Engineer: The target is a nuclear transport factor 2 family protein from Flavobacterium.

Target sequence: MKSSDTKESSIRAVLTNYFNGIYNGDVPLLQSVFYSQAIIGFDLSGETHFKTLNQYLEGVKNRKSPKELGEEFKMKIISLEIINNTAMAKVQVPIFEYDYYDFLSLIVVDGKWVISNKLASKVN

Starting minibinder: SSEIAEKIVEKFLSQADDPVEKLKAVMALKEELEKAEEEGGGSDEIREALEILRKMEIELMKELF

Predicted structure:
């Protein structure tokens, strides 16, 4: 019971915090769900763009959040795969009128699940 | 023709301060110009403005996401 059910619960909590961090523009919450050296990549209409975590968080800080803009919360987990202390999640993050999908890699660091890689692309 | 397209885009975007508001303005103007091109057969000025807006959208997305 402590193994796979606990892992899934922990990962879903991380993903929920990720969604809420984005929706509310909550930089401390977003920072808490990422590995400090996470790789964050975007496919921007065929142009690849990478950010450090700090660069990503600065963008979140310097914009109006989806909540401030009155957007509906539509973020959800599409699929989750767990192998031991690693995981892959496919999530949908519709914000700013873009329909973004993220592939998120997660791993355990110092006893905590964190997002180690984010790759995002929008579906027009 | 290129200067006119740039001035139209700059005037439209000067109304927004926030990067997300700027992005929404870019998307709205793109939609208007695409509709105009479809209905009126297009022009060099419309096509140039659309290219400027496409590049602006990407740069704003780099800032925002």
């Amino acid at each position: 019971m402590k193994s796979s059910d606990t892992k899934e619960s922990s990962i879903r909590a991380v993903l929920t915090n990720y969604f809420n961090g984005i929706y509310n523009g909550d930089v401390p919450l977003l920072q808490s769900v990422f590995y400090s050296q996470a790789i964050i990549g975007f496919d921007l209409s065929g142009e690849t763009h990478f950010k450090t975590l700090n660069q990503y968080l600065e963008g979140v800080k310097n914009r109006k959040s989806p909540k401030e803009l009155g957007e509906e919360f539509k973020m959800k987990i599409i699929s989750l795969e767990i192998i031991n202390n690693t995981a892959m999640a496919k999530v949908q993050v519709p914000i700013f009128e873009y329909d973004y999908y993220d592939f998120l890699s997660l791993i355990v660091v110092d006893g905590k699940w964190v997002i180690s890689n984010k790759l995002a692309s929008k579906v027009n | 023709s290129s200067e006119i397209a740039e001035k139209i885009v700059e005037k439209f975007l000067s109304q927004a301060d926030d990067p997300v508001e700027k992005l929404k303005a870019v998307m709205a103007l793109k939609e208007e110009l695409e509709k105009a091109e479809e209905e009126g057969g297009g022009s060099d000025e419309i096509r140039e403005a659309l290219e400027i807006l496409r590049k602006m959208e990407i740069e704003l997305m780099k800032e925002l996401f």

Analyst: All structures and binding effects here are computed, not measured.

Engineer: Is binding predicted to survive V20I, L23W and F65V in the binder intact?

Analyst: No, it weakens, and no reliable pose emerges. In the starting design, V20 rests against the target's R63, L69 and F96, and L23 against Y98. The terminal F65 touches the target's F42, I95, F96, Y98 and Y100. Valine may be too small for that greasy patch, though the other edits could also be responsible.

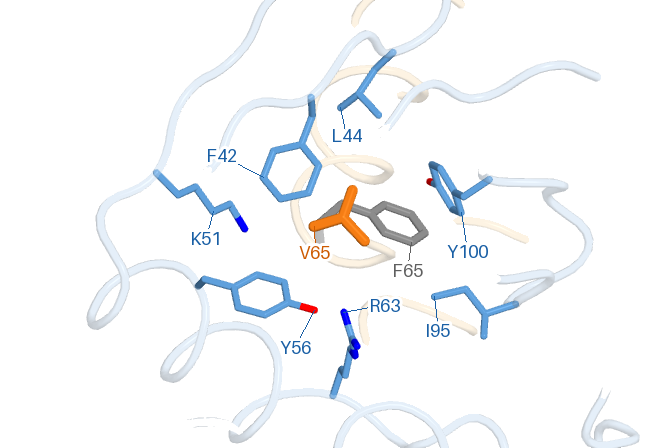
F65V near target F42, I95 and Y100, with the old side chain gray, the new one orange and target residues blue. Here and below, any dashes link polar atoms that lie close in one sampled model; the text goes by what most predictions agree on, which may be fewer bonds.

Engineer: Do D18P, M27Q, I58L and F65Q bring about stronger binding?

Analyst: No, predicted binding weakens, and the placement is uncertain. The binder's loop residue D18 had hydrogen-bonded to the backbone of target K64, which proline's side chain cannot do. Glutamine also puts polar groups where M27 and F65 met aromatic rings.

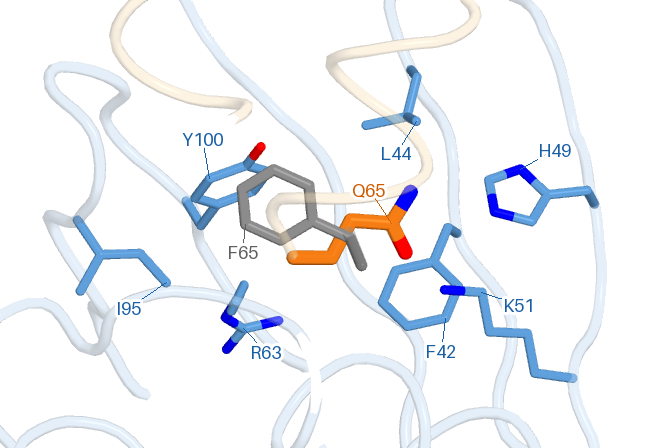
F65Q near target F42, I95 and Y100.

Engineer: What is your best estimate for V20A, K24A, M27K and K62F?

Analyst: Binding is roughly preserved, by this estimate, so the starting design stays. On binder helix 2, A20 loses target R63 and A24 loses the salt bridge to E71, while K27 gains one to E97. On helix 3, F62 gives up a salt bridge to target E47 but packs against L44, H49 and K51. Gains and losses may cancel.

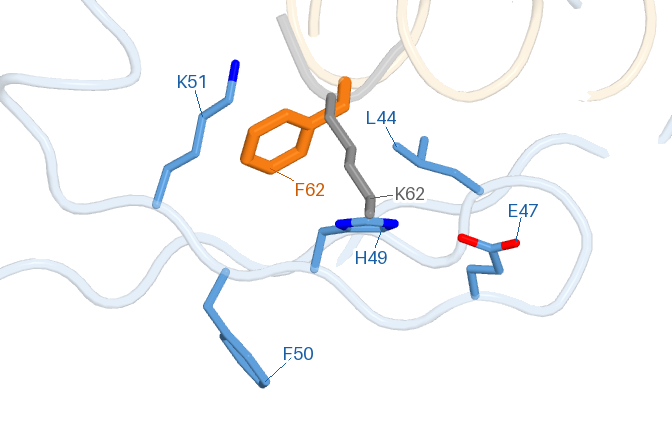
K62F beside target L44, E47, H49 and K51.

Engineer: Does binding survive M27K, K62F and F65L intact?

Analyst: Yes, and the prediction improves, so all three carry forward. The binder's K27 pairs with target E97 while keeping methionine's contact with Y98, as suits a long chain with a charged tip. L65 touches target F42, L44 and Y100, a smaller footprint than before, and F62 now reaches F42 too. Leucine may leave room for that ring, but no edit is isolated.

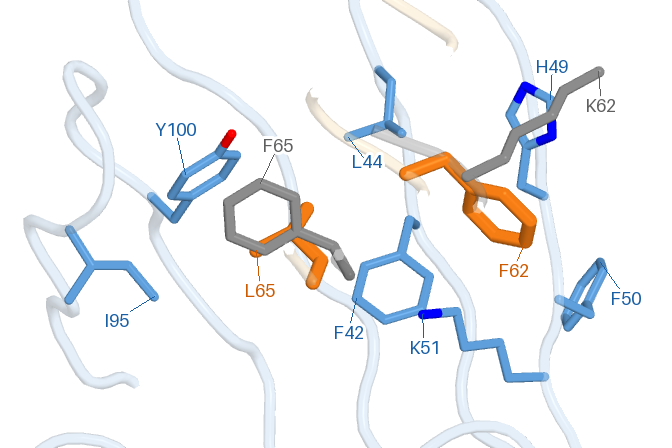
F65L and K62F beside target F42, L44, H49 and Y100.

Engineer: Do R54K, F62L and L65F bind more strongly than the best design so far?

Analyst: No, modelled binding weakens. The binder's K54 loses arginine's salt bridge to target E47, and L62 no longer packs on F42 or K51. F65 regains its broad hydrophobic contacts, apparently without compensating. The ring may be more useful at 62 than at 65.

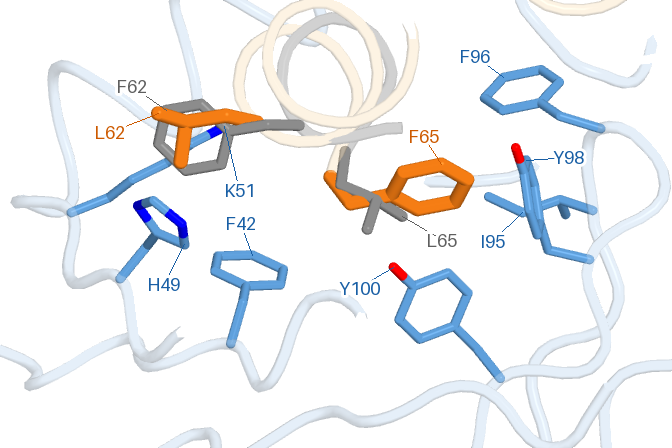
L65F and F62L beside target F42, H49, F96 and Y100.

Engineer: Would you expect L23K, R54G, E63D and L65K to strengthen, weaken or preserve binding?

Analyst: Weaken it greatly, with no dependable pose. Lysines replace binder leucines that lay against target Y98 and against F42 and Y100, where charge is probably costly. Glycine removes the salt bridge to target E47 and may loosen helix 3.

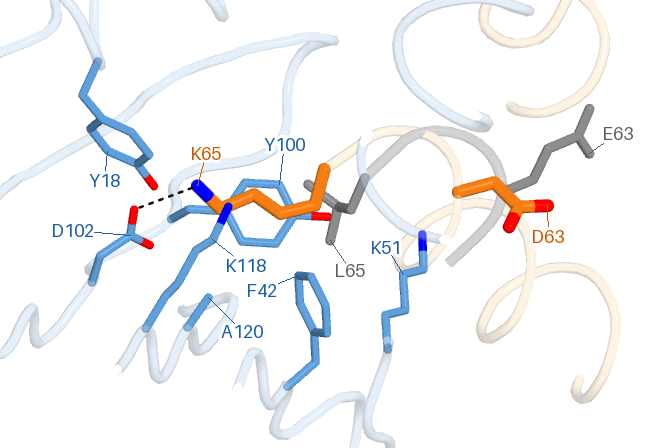
L65K and E63D near target F42, K51, Y100 and D102.

Engineer: Does binding hold up with V20E, K27R, F62Y and L64H?

Analyst: No, it is predicted to fall sharply, and the binder finds no convincing position. Its V20 and L64 both leaned on target F96, so more polar replacements plausibly suit that ring poorly. Tyrosine also adds a hydroxyl where F62 sat among target F42, L44 and H49.

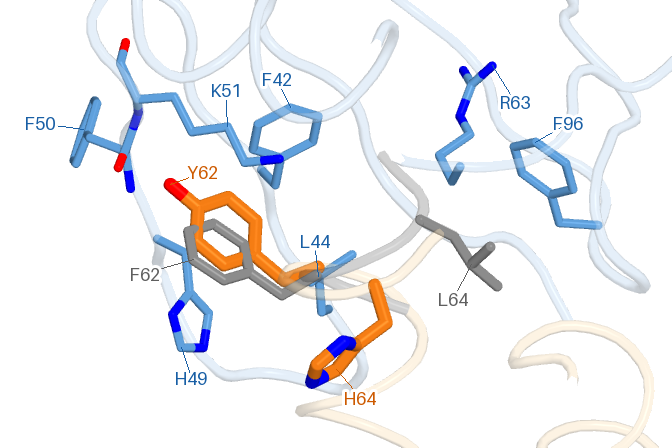
F62Y and L64H, laid onto the earlier design's pose, near target F42, L44, H49 and F96.

Engineer: Do E57Q, L64E and L65A give stronger binding?

Analyst: No, computed binding is far weaker, with the pose unresolved. The binder's E57 had hydrogen-bonded to target Y98, which glutamine might still manage. Likelier problems are a charge beside target F96 and an alanine too short to cover F42 and Y100.

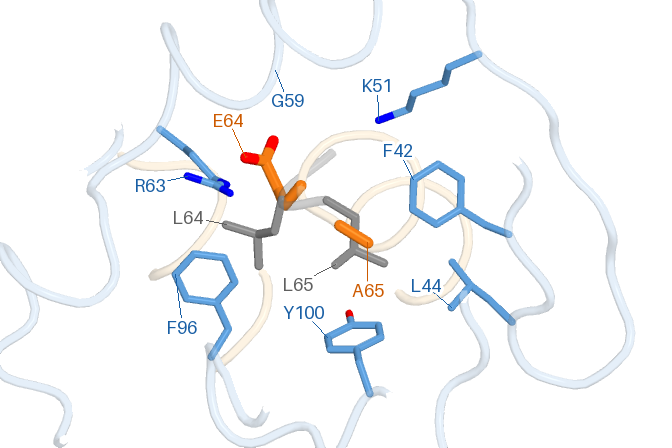
L65A and L64E near target F42, R63, F96 and Y100.

Engineer: How do you estimate R54Q, E57M, I58T and L64E affect binding?

Analyst: They weaken it, by this estimate, and leave no trustworthy pose. The binder loses the side chains that paired with target E47 and hydrogen-bonded to Y98, and the isoleucine lying along S45, E47 and H49. L64E appears in a weaker mutant again, though never alone.

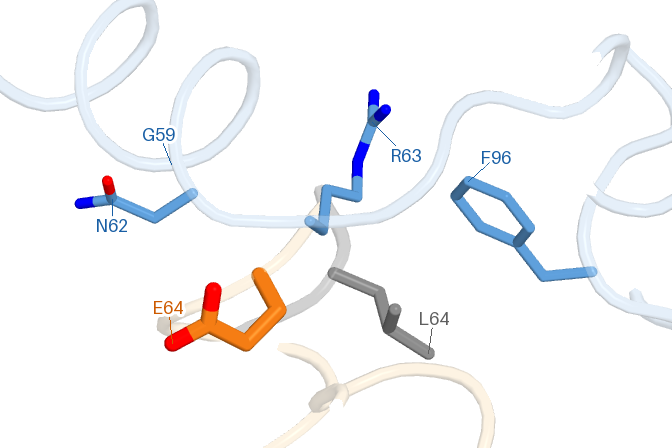
L64E near target R63 and F96.

Engineer: Does binding survive E48I, M61Q and L64V intact?

Analyst: Yes, it improves in the model, and this mutant becomes the best design so far. The binder's Q61 keeps methionine's packing on target L44, Y98 and K122, and its amide adds a hydrogen bond to Y100. V64 retains the backbone bond to target R63 and packs on both R63 and F96. Binder position 48 makes no lasting contact either way. The salt bridge from binder R54 disappears, so it seems dispensable.

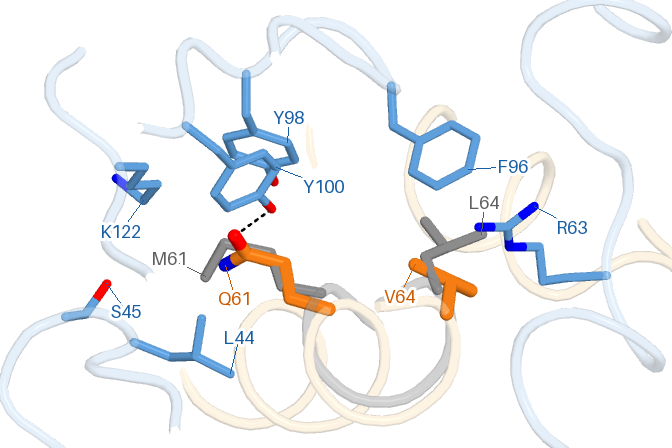
M61Q and L64V beside target R63, F96, Y98 and Y100.

Engineer: Do E21L, L23Y and F62A bring about stronger binding?

Analyst: No, predicted binding weakens greatly. The binder's L21 cannot keep the salt bridge to target K64. Alanine at 62 packs only on target H49, whereas phenylalanine also covered F42, L44, F50 and K51. Y23 adds contact with target F96, but that seems too little to offset the losses.

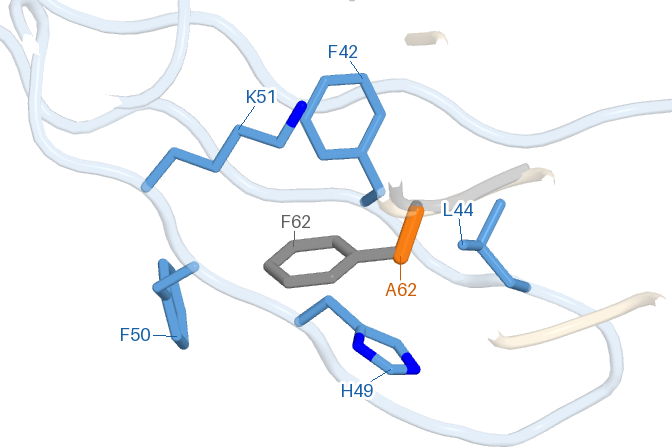
F62A beside target F42, L44, H49, F50 and K51.

Engineer: What is your estimate for E21R, K27P and L65R?

Analyst: Much weaker binding, with no reliable pose. Binder position 21 turns positive where it paired with target K64. Proline removes the salt bridge to target E97 and probably distorts helix 2, while R65 brings charge to the site against F42 and Y100.

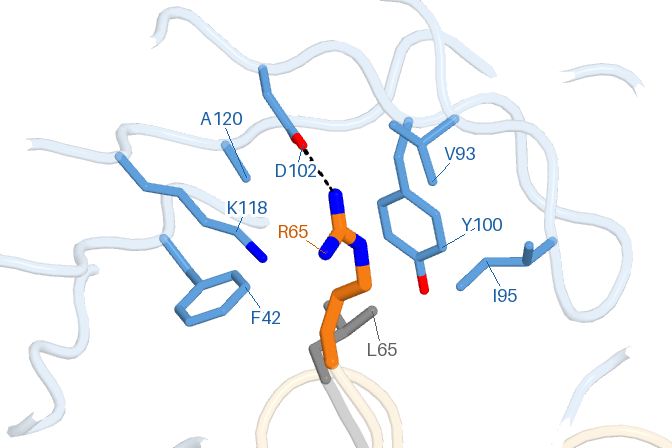
L65R near target F42, Y100, D102 and K118.

Engineer: Does binding remain intact with L13A, K24W, I52A and M56R?

Analyst: Yes, and it is predicted to improve, so all four are kept. The binder's K24 only grazed target E97. W24 spreads over L69, F96 and E97 and hydrogen-bonds to the backbone of F96, using both its broad ring and its NH. The other three positions make no steady target contact, so tryptophan is the likeliest contributor, though indirect effects remain possible.

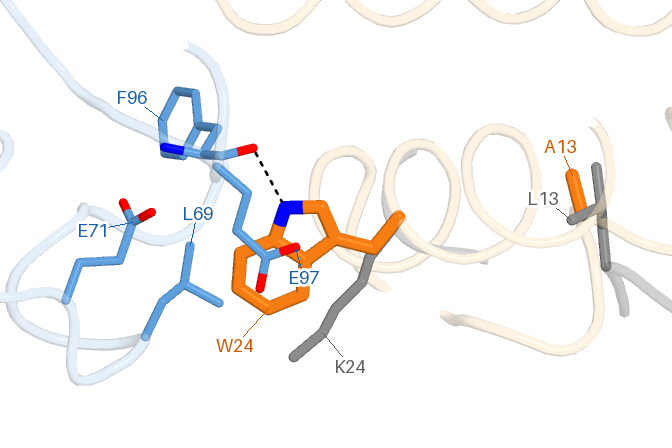
K24W, from the mutant also carrying L13A, beside target L69, F96 and E97.

Engineer: Do D18Q, I58Y and L65K beat the best design so far?

Analyst: No, modelled binding drops steeply. The binder's Q18 loses the hydrogen bond to target K64. Y58 touches only L44, where isoleucine also met S45, E47 and H49. K65 keeps contact with target F42 and Y100 and forms a salt bridge to D102, but sits near the positive K118, which may cancel the benefit.

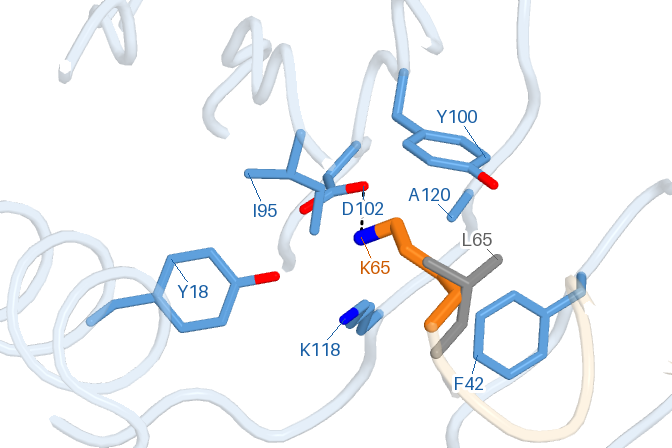
L65K beside target F42, Y100, D102 and K118.

Engineer: Do you expect D18F, E21Y, I58V and L65E to strengthen, weaken or preserve binding?

Analyst: Weaken it greatly, leaving the pose uncertain. Aromatic rings replace both binder acids that engaged target K64, and valine shortens the side chain at 58. A negative charge at 65 seems no more welcome than a positive one, though the edits cannot be separated.

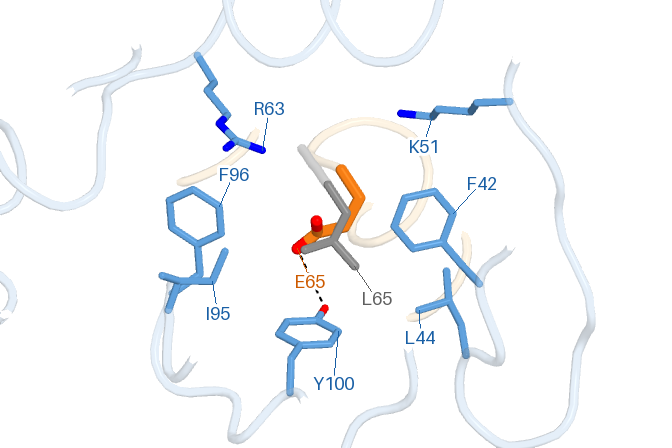
L65E near target F42, I95 and Y100.

Engineer: Does binding survive L23I, I58Q and V64F intact?

Analyst: No, it is computed to weaken greatly. The binder's I23 still meets target Y98, and F64 still meets R63 and F96, though without valine's backbone bond. Q58 hydrogen-bonds to the backbone of target L44 but gives up packing on L44, S45 and H49. The unchanged F62 loses target F50 and K51, suggesting that helix 3 sits less snugly.

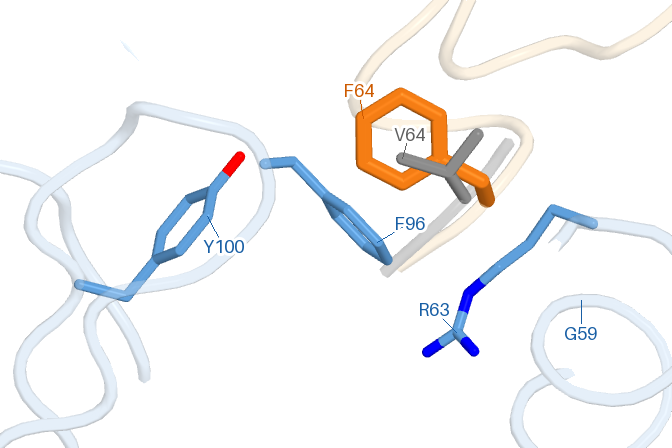
V64F beside target R63 and F96.

Engineer: Do D18N, V20I, L23A and F62Y bring about stronger binding?

Analyst: No, predicted binding is far weaker. The binder's N18 and A23 scarcely reach target K64 and Y98, respectively, and I20 loses R63. Y62 gains a hydrogen bond to the backbone of target F50 but leaves F42 and L44, perhaps trading away useful hydrophobic packing.

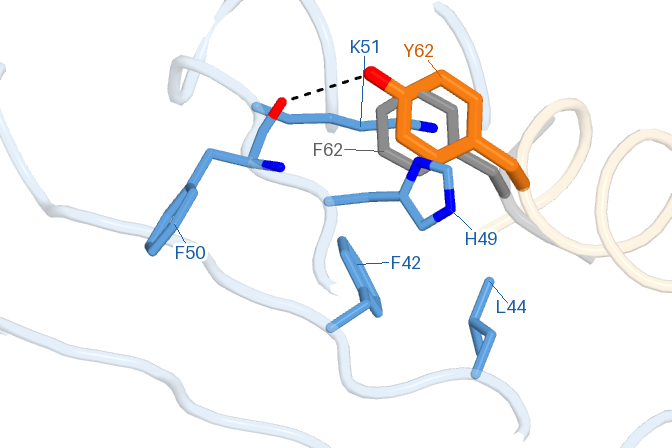
F62Y beside target F42, L44, H49 and F50.

Engineer: Which design is best overall?

Analyst: The one carrying L13A, K24W, M27K, E48I, I52A, M56R, M61Q, K62F, L64V and F65L. It is predicted to bind far better than the start, with a confidently modelled interface.

Final sequence: SSEIAEKIVEKFASQADDPVEKLWAVKALKEELEKAEEEGGGSDEIRIALEALRKREIELQFEVL

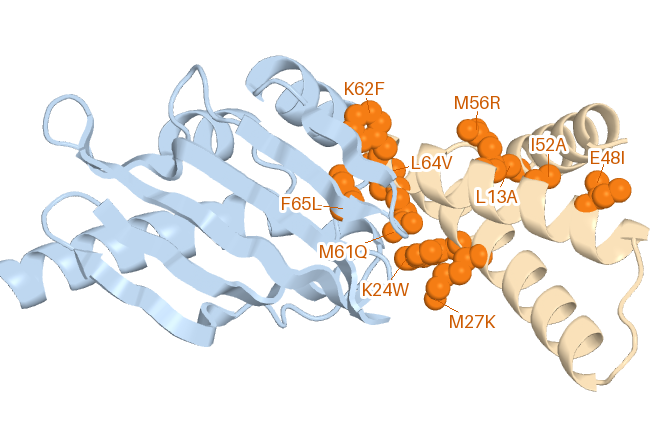
The final complex, with the target pale blue, the binder pale orange and side chains that differ from the start as orange spheres.

Engineer: What does this target want from a binder?

Analyst: The predictions favor a hydrophobic end to helix 3: binder I58 along target L44 to H49, F62 across F42, L44 and H49, a compact V64 against R63 and F96, and L65 against F42 and Y100. Beside these, binder Q61 and E57 hydrogen-bond to target Y100 and Y98, respectively.

In and just before helix 2, they favor V20 and W24 over target L69 and F96, L23 and K27 against Y98, and the acids D18 and E21 at target K64. The K27 salt bridge is absent from the final model, so its packing may matter more.

Since edits always came in groups, the cautions are inferences: avoid charged or small residues at binder position 65, polar or bulky ones at 64, replacing I58 or F62, and losing the acids at 18 and 21. New polar contacts appear most useful when the existing packing is kept.